# Reading an antibody interface on a Roadblock/LAMTOR2 domain

The starting design is an antibody Fv modelled with loops from both chains resting against its target, a Roadblock/LAMTOR2 domain-containing protein from Cyprinidae.

Target sequence: MNEAEKAIKRIQAQKGVEGVIVVNAEGIPIESNLDHQHTLHYTYNFQQLLARTQRMMKDLDPQNEATLLDVQTEKNNILISTAKDYFMIAIKNSREGL

Starting design: VH: QVQLQESGPGLVKPSETLSLTCTVSGFSELFSDWHWVRQAPGKGLEWLGVIDRNGKTTYNTPFTSRLTISVDTSKNQFSLKLSSVTAADTAVYYCARGKLRVLEHWGQGTLVTVSS VL: EIVLTQSPDFQSVTPKEKVTITCRASQSVQKYLHWYQQKPDQSPKLLIKHASTLESGIPSRFSGSGSGTDFTLTINSLEAEDAATYYCQQGGSTHVTFGQGTKLEIK

A model of the two together, with the target as the first chain:
């Protein structure tokens, strides 16, 4: 089991996590528990969002960088976290109408 | 190390169902896709379909009405059924383990001949 | 359906020469284009994934490039053992497709 698979398992065990994608430094998804179309679609779009956010941080506060993005929607939270050699996209279920 | 082995009858009569099994060994990872690919004698590779770890299937368009791919996780096996075969279905059939549609590991292949 | 068209269909080459094979996709597959080698009576073997990433154990004379619709496999100094059929494959959609293949022979 590779390190990205171990990371997915740890994060997937957290409550409410329904999907995890690990993306390498080149922007290629290397592990995912989502279906193929969603994996490619989320990777492309959130890689661009993360890159734009880091560019904004360099303009606003050059001594800082974004380490976590939390996109909260009506249905779920999409967490994008960064590490040195990869980033991760996690889909957490928001329990609407509890 | 992943190993894949196709098994099943090498001769199938026209109009019958071609049935193959792929046995997977030496592998414990959960994030694999399981593919069937075939190659008619002297021809190129033709993708038939895939089943993911959740049992979700995607079939190549010409085969949607004839093809069934299934998985038996308790036996580390996945299977192919292709109904109503003709001589055009004569081919070497490969099973392959994929990750994100990269077919990293392939079985040896098994020739299936459709003949009366 | 994404159609992959390889060029050439066939090439006879001399050892130590550089060989270039192209693969064109009918629509963008981004970098989700992979290359396989198939020797006679053998299963296909993965050479390059994601357009340019060399698979472990593959000699460095193989390289790949491209993105979107136009991709190239290069063998920089052909060896006799490289006589084979080469296929490109896309994984940029729900369906997988293969190119028609390029057969290389040694003169």
């Amino acid at each position: 089991m590779n390190e990205a698979e171990k990371a997915i398992k740890r994060i997937q065990a957290q409550k409410g996590v329904e999907g995890v994608i690990v993306v390498n430094a080149e922007g290629i998804p290397i592990e995912s528990n989502l279906d193929h179309q969603h994996t490619l679609h989320y990777t492309y779009n959130f890689q661009q969002l993360l890159a734009r956010t880091q560019r904004m941080m360099k303009d606003l506060d050059p001594q800082n960088e974004a380490t976590l993005l939390d996109v909260q929607t009506e249905k779920n939270n999409i967490l994008i976290s960064t590490a040195k050699d990869y980033f991760m996209i996690a889909i957490k279920n928001s329990r609407e109408g509890l | 190390q992943v190993q894949l082995q196709e098994s099943g009858p090498g001769l199938v009569k026209p109009s019958e169902t071609l049935s193959l099994t792929c046995t997977v060994s030496g592998f414990s990872e959960l994030f694999s896709d399981w593919h069937w690919v075939r190659q008619a004698p002297g021809k190129g590779l033709e993708w038939l379909g895939v089943i993911d770890r959740n049992g979700k299937t995607t079939y190549n368009t010409p085969f949607t009405s004839r093809l069934t791919i299934s998985v038996d996780t308790s036996k580390n096996q996945f299977s192919l059924k292709l109904s109503s075969v003709t001589a055009a279905d004569t081919a070497v059939y490969y099973c392959a383990r994929g990750k994100l549609r990269v077919l990293e590991h392939w079985g040896q292949g098994t020739l299936v001949t459709v003949s009366s | 359906e994404i159609v992959l068209t390889q060029s050439p269909d066939f090439q006879s080459v001399t050892p130590k020469e550089k060989v270039t094979i192209t693969c064109r996709a009918s629509q963008s597959v981004q970098k989700y284009l992979h290359w396989y080698q198939q020797k006679p009576d053998q299963s296909p073997k993965l050479l390059i994934k994601h357009a340019s990433t060399l698979e472990s154990g593959i000699p460095s004379r193989f390289s790949g490039s491209g993105s979107g619709t136009d991709f190239t496999l290069t063998i920089n100094s052909l060896e006799a053992e490289d006589a084979a059929t080469y296929y490109c494959q896309q994984g940029g959609s729900t369906h997988v497709t293969f190119g028609q293949g390029t057969k290389l022979e040694i003169k």

All structures and shifts in binding described here are computed, and none has been checked by experiment. Residues are numbered sequentially along each chain, not by an antibody scheme.

In CDR-H3, heavy-chain K99 forms salt bridges with target E5 and E31, L100 lies against target P29 and I30, and R101 meets target H36. Heavy-chain L30 and F31 reach the target's first helix, and K56 pairs with target D35. The light chain covers target I28, P29, H36, Q37 and L40. Each mutant is made from and compared with the reference, meaning the best design so far.

## The heavy-chain loops at target P29 and the first helix

Heavy-chain L100N has weaker predicted binding than the starting design. Asparagine trades the leucine's packing against target P29 and I30 for a hydrogen bond to the P29 backbone, and heavy-chain K99 loses its salt bridge to target E5. A polar contact seems a poor substitute for a well-fitted hydrophobic side chain here.

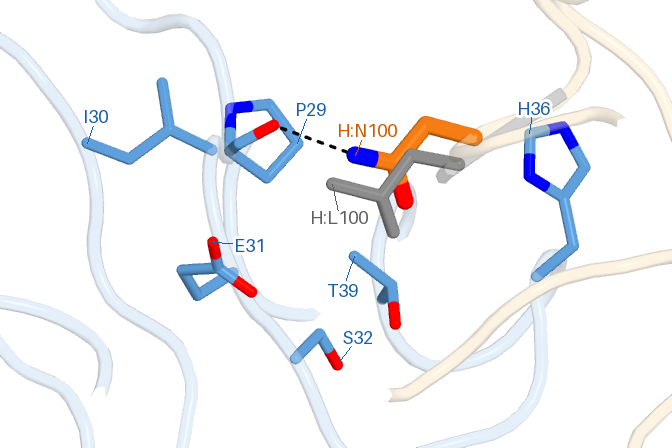
Heavy-chain L100N, with the old side chain in gray, the new one in orange, and target residues including P29 and I30 in blue. Only one of the repeated predictions is pictured each time, with dashes for its possible hydrogen bonds; the text goes by what most predictions agree on, which may be fewer bonds.

Heavy-chain E29S, in CDR-H1, ranks about level with the reference. The glutamate sits close to the like charge of target E5, whereas serine hydrogen-bonds to that residue. The exchange looks favorable on paper but brings no clear predicted benefit, and it is not kept.

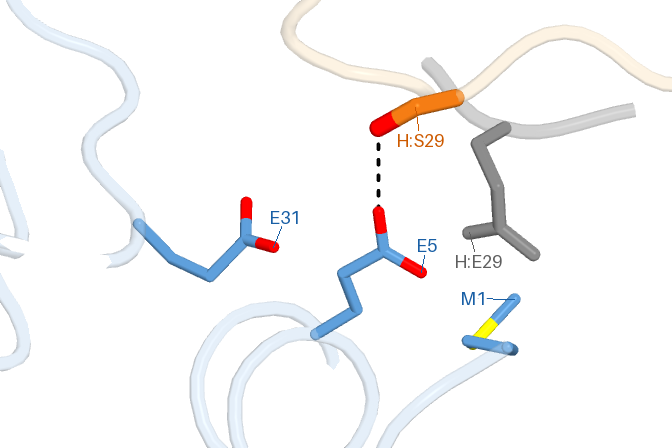
Heavy-chain E29S beside target M1, E5 and E31.

With heavy-chain F31R, predicted affinity is essentially unchanged. Phenylalanine lies against target E5, I8, S32 and N33, while arginine finds no lasting partner, and neighboring heavy-chain L30 loses touch with target K9. This CDR-H1 patch apparently contributes less than its extent suggests. The reference keeps its phenylalanine.

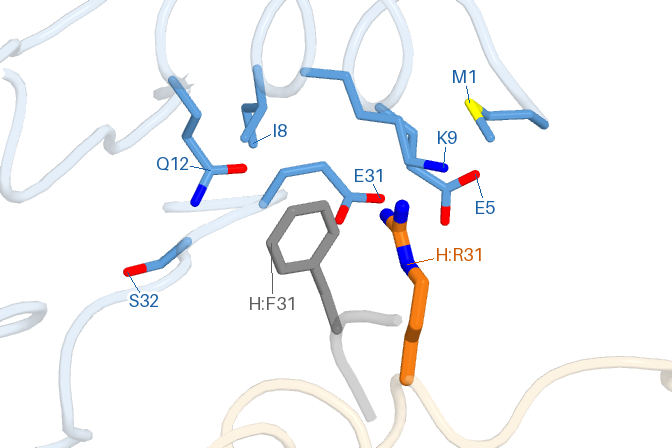
Heavy-chain F31R with target residues including E5, I8, K9 and S32.

## CDR-L1 and CDR-H1

Light-chain Y32L performs about as well as the reference in silico. The CDR-L1 tyrosine rests on target P29 and L40, and the smaller leucine only grazes target I28 and L40. The ring seems dispensable when another hydrophobic group takes its place, though the change earns no place in the reference.

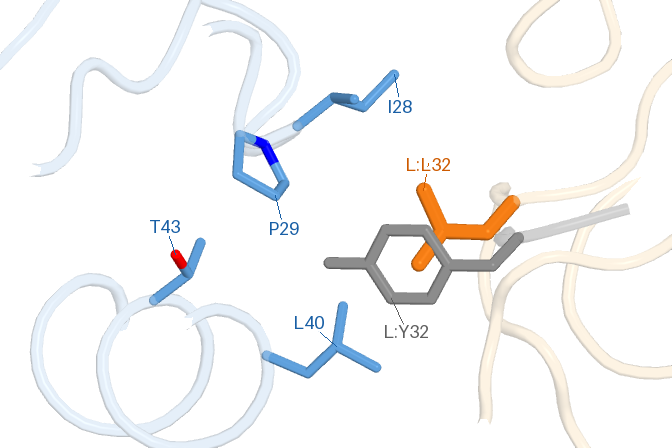
Light-chain Y32L among target I28, P29, L40 and T43.

The heavy-chain pair E29V/F31V leaves predicted binding much as it was. Neither valine holds a stable contact with the target, and heavy-chain L30 again comes away from target K9. Relief of charge repulsion could offset lost packing, but the single mutants suggest more simply that both positions are tolerant. Neither change is carried forward.

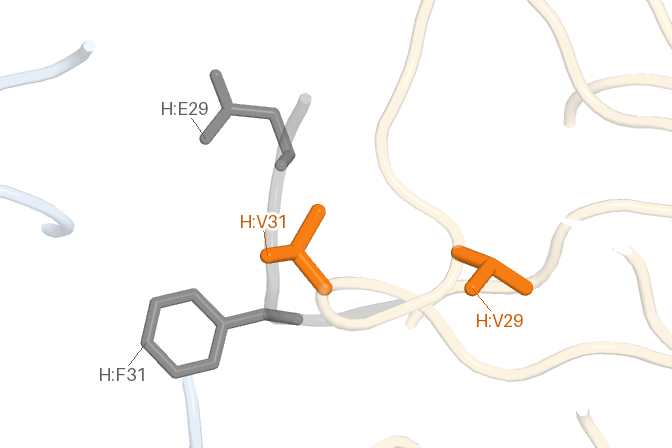
Heavy-chain E29V/F31V, with the old binder laid onto the new pose and no target residue near enough to draw.

## CDR-H3 and CDR-L3 around target H36 and Q37

Combining heavy-chain L100N with light-chain T94V gives a mutant that ranks lower. Valine preserves the threonine's contact with target Q37, while asparagine again swaps hydrophobic packing for a hydrogen bond to the target P29 backbone. Heavy-chain R53 now touches target S32 and heavy-chain N54 bonds to the backbone of target N33, without rescuing the design. L100N is the likely cause, since it also ranks lower alone.

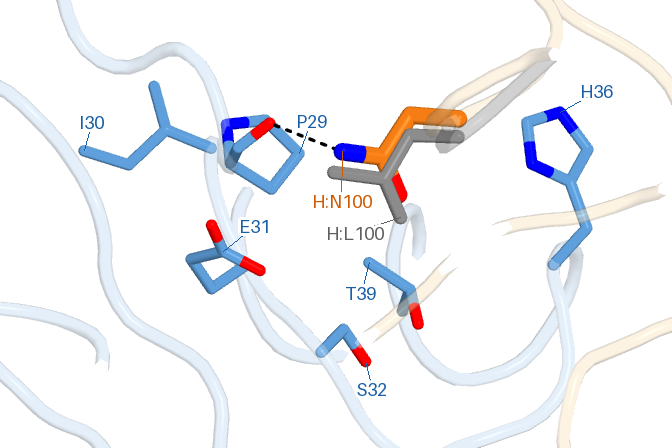
The heavy-chain L100N change of the double mutant, near target P29, I30, E31 and H36.

Light-chain T94L makes no appreciable difference to predicted affinity. Leucine still leans on target Q37 and adds a backbone hydrogen bond to it. This CDR-L3 position evidently has room for a larger side chain, but the starting design remains the reference.

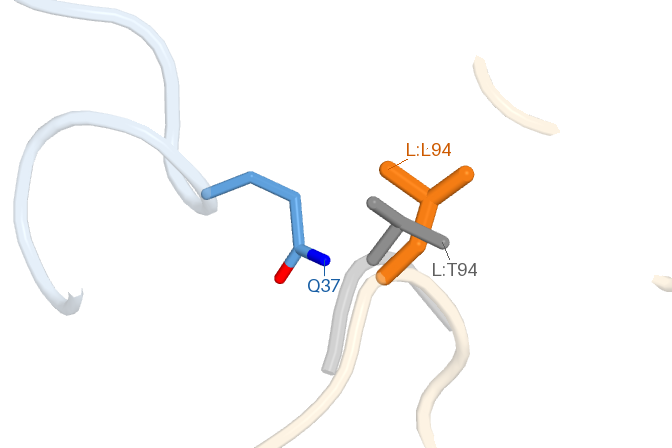
Light-chain T94L next to target Q37.

Light-chain G91S outperforms the reference in silico. Glycine and serine both make a backbone hydrogen bond from CDR-L3 to target H36. Elsewhere, heavy-chain L30 gains a backbone hydrogen bond to target E5, while heavy-chain K99 loses its salt bridge to the same residue. Serine is less flexible than glycine and may steady the loop, although the contacts offer no clear explanation. This mutant becomes the reference.

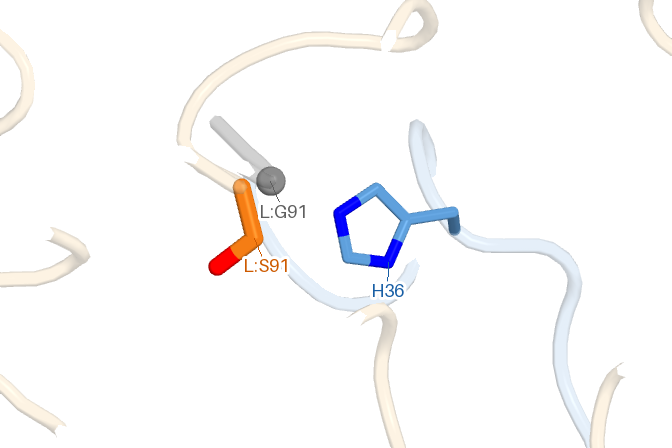
Light-chain G91S next to target H36.

On that background, light-chain T94R ranks about the same. Like leucine, arginine keeps the packing against target Q37 and adds a backbone hydrogen bond. The backbone bonds from heavy-chain L30 to target E5 and from light-chain S93 to target H36 disappear. Side-chain identity appears to matter little at this position, and threonine stays.

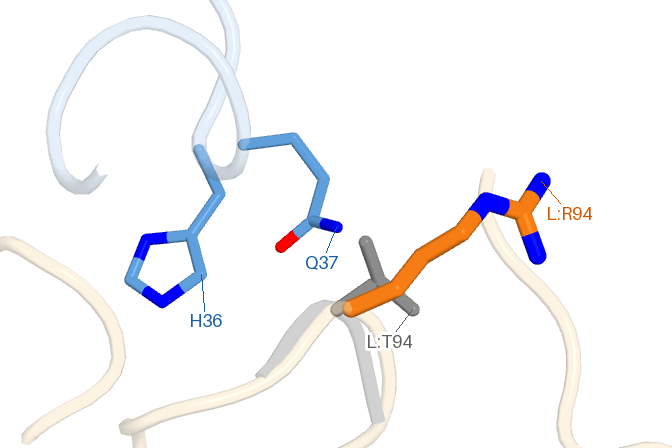
Light-chain T94R with target H36 and Q37.

## CDR-H3 and CDR-L1, from target P29 to Y44

For heavy-chain L100W, predicted binding is far weaker. Tryptophan leaves target P29 and I30 and settles against E31, S32 and T39. Heavy-chain K99 regains its salt bridge to target E5, while heavy-chain L30 loses its backbone bond there. Taken with L100N, this suggests that the site depends on leucine's fit against P29 and I30, which hydrophobic bulk alone cannot supply.

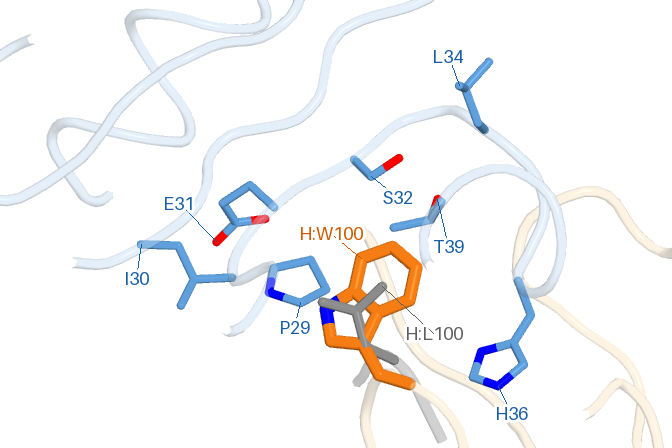
Heavy-chain L100W amid target residues including P29, I30, E31, S32 and T39.

Heavy-chain K99E together with light-chain Q30Y underperforms by a wide margin in silico. In the reference, the lysine forms a salt bridge with target E31 and the glutamine rests against target Y44. The mutant cannot be placed reliably on the target, so its contacts are unknown. Putting a negative charge beside E31 is a plausible cause, but this pair does not separate the effects of its two changes.

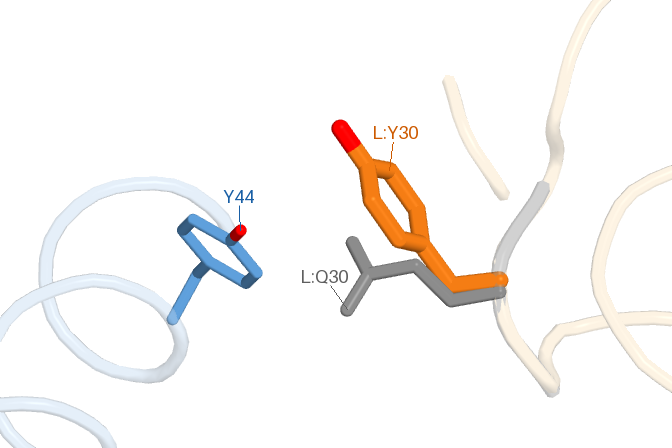
Light-chain Q30Y near target Y44, with the mutant laid onto the earlier design's pose.

Predicted affinity is higher with heavy-chain R101Y. Both the old and the new side chain lie against target H36, so the partner is unchanged. An aromatic ring may suit the histidine better than a flexible, positively charged arginine does, though that is an inference from chemistry. The change joins light-chain G91S in the reference.

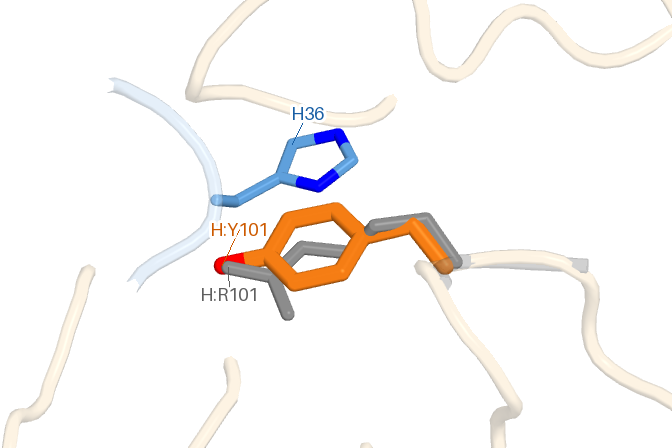
Heavy-chain R101Y beside target H36.

## CDR-H1, CDR-H2 and the target's N33 loop

Heavy-chain S32V/R53F ranks higher than the reference. In CDR-H2, phenylalanine packs against target N33, where the arginine had no persistent contact. Heavy-chain position 32, in CDR-H1, has no regular target partner as either serine or valine. Heavy-chain K99 also gains packing against target E31, alongside its salt bridge. The added packing may explain the result, but neither change is tested alone, so neither can take the credit. Both are carried forward.

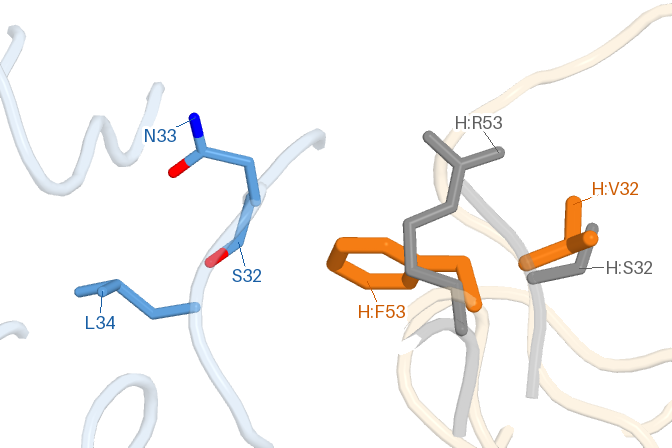
Heavy-chain S32V/R53F with target S32, N33 and L34.

## The contacts at target L40 and E31

Light-chain Y32D lowers predicted affinity. Aspartate gives up the tyrosine's contacts with target P29 and L40, and instead touches and hydrogen-bonds to target Y44. Since leucine is tolerated here with only slight contact, the likely problem is a short, charged group beside a hydrophobic patch, more than the loss of the ring.

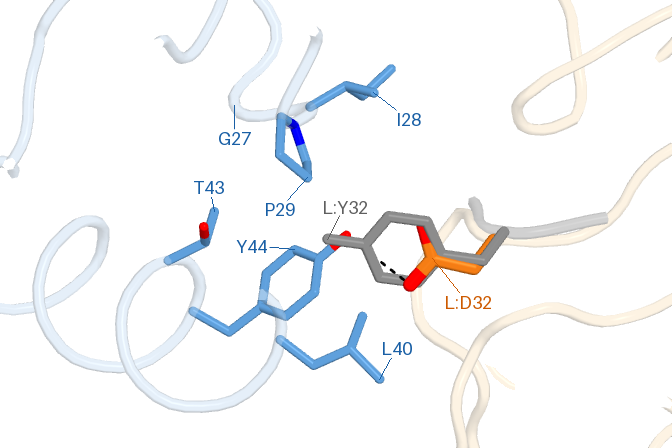
Light-chain Y32D with target residues including P29, L40 and Y44.

Heavy-chain K99Y ranks far lower than the reference. Lysine both packs against target E31 and pairs with its charge, whereas tyrosine offers only a hydrogen bond. Next door, heavy-chain L100 loses contact with target P29. A positive charge at this position seems important, a reading that also fits the mutant containing K99E, and the bulky ring may disturb the leucine as well.

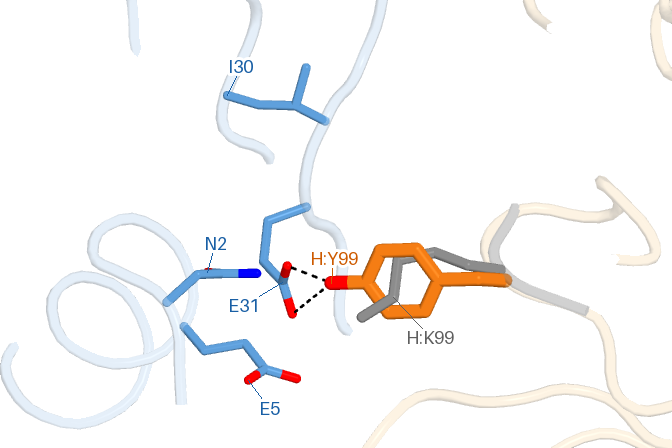
Heavy-chain K99Y among target N2, E5, I30 and E31.

## The interface as a whole

The best design of the series carries heavy-chain S32V/R53F/R101Y and light-chain G91S. Its predicted binding is far stronger than that of the starting design, and its interface is modelled with confidence.

Final design: VH: QVQLQESGPGLVKPSETLSLTCTVSGFSELFVDWHWVRQAPGKGLEWLGVIDFNGKTTYNTPFTSRLTISVDTSKNQFSLKLSSVTAADTAVYYCARGKLYVLEHWGQGTLVTVSS VL: EIVLTQSPDFQSVTPKEKVTITCRASQSVQKYLHWYQQKPDQSPKLLIKHASTLESGIPSRFSGSGSGTDFTLTINSLEAEDAATYYCQQSGSTHVTFGQGTKLEIK

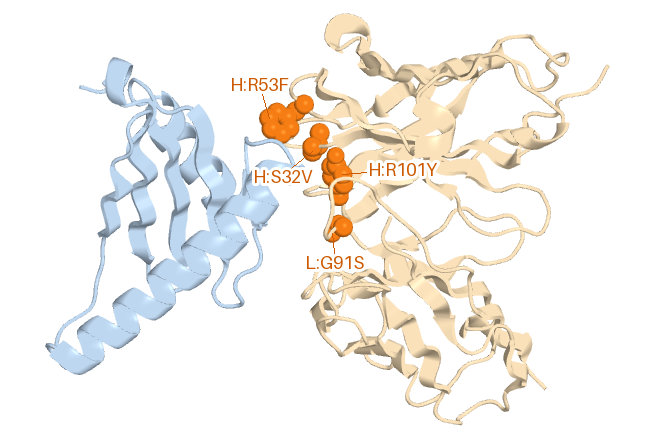
The final complex, with the target in pale blue, the binder in pale orange and the side chains that differ from the start as orange spheres.

The predictions favor a binder built around CDR-H3: a lysine at heavy-chain 99 to pair with target E31, a leucine at heavy-chain 100 to fit against target P29 and I30, and a tyrosine at heavy-chain 101 against target H36. Around that core, they favor serine at light-chain 91, and valine and phenylalanine together at heavy-chain 32 and 53. Light-chain 32 is best left uncharged and fairly hydrophobic near target L40, with tyrosine or leucine serving about equally.

Heavy-chain 29 and 31 and light-chain 94 accept varied side chains with little predicted effect. The changes to avoid are removing the positive charge facing target E31, putting a small polar or very bulky residue at heavy-chain 100, and placing an acid at light-chain 32. At these positions, a new hydrogen bond does not make up in the models for the packing or charge pairing it replaces.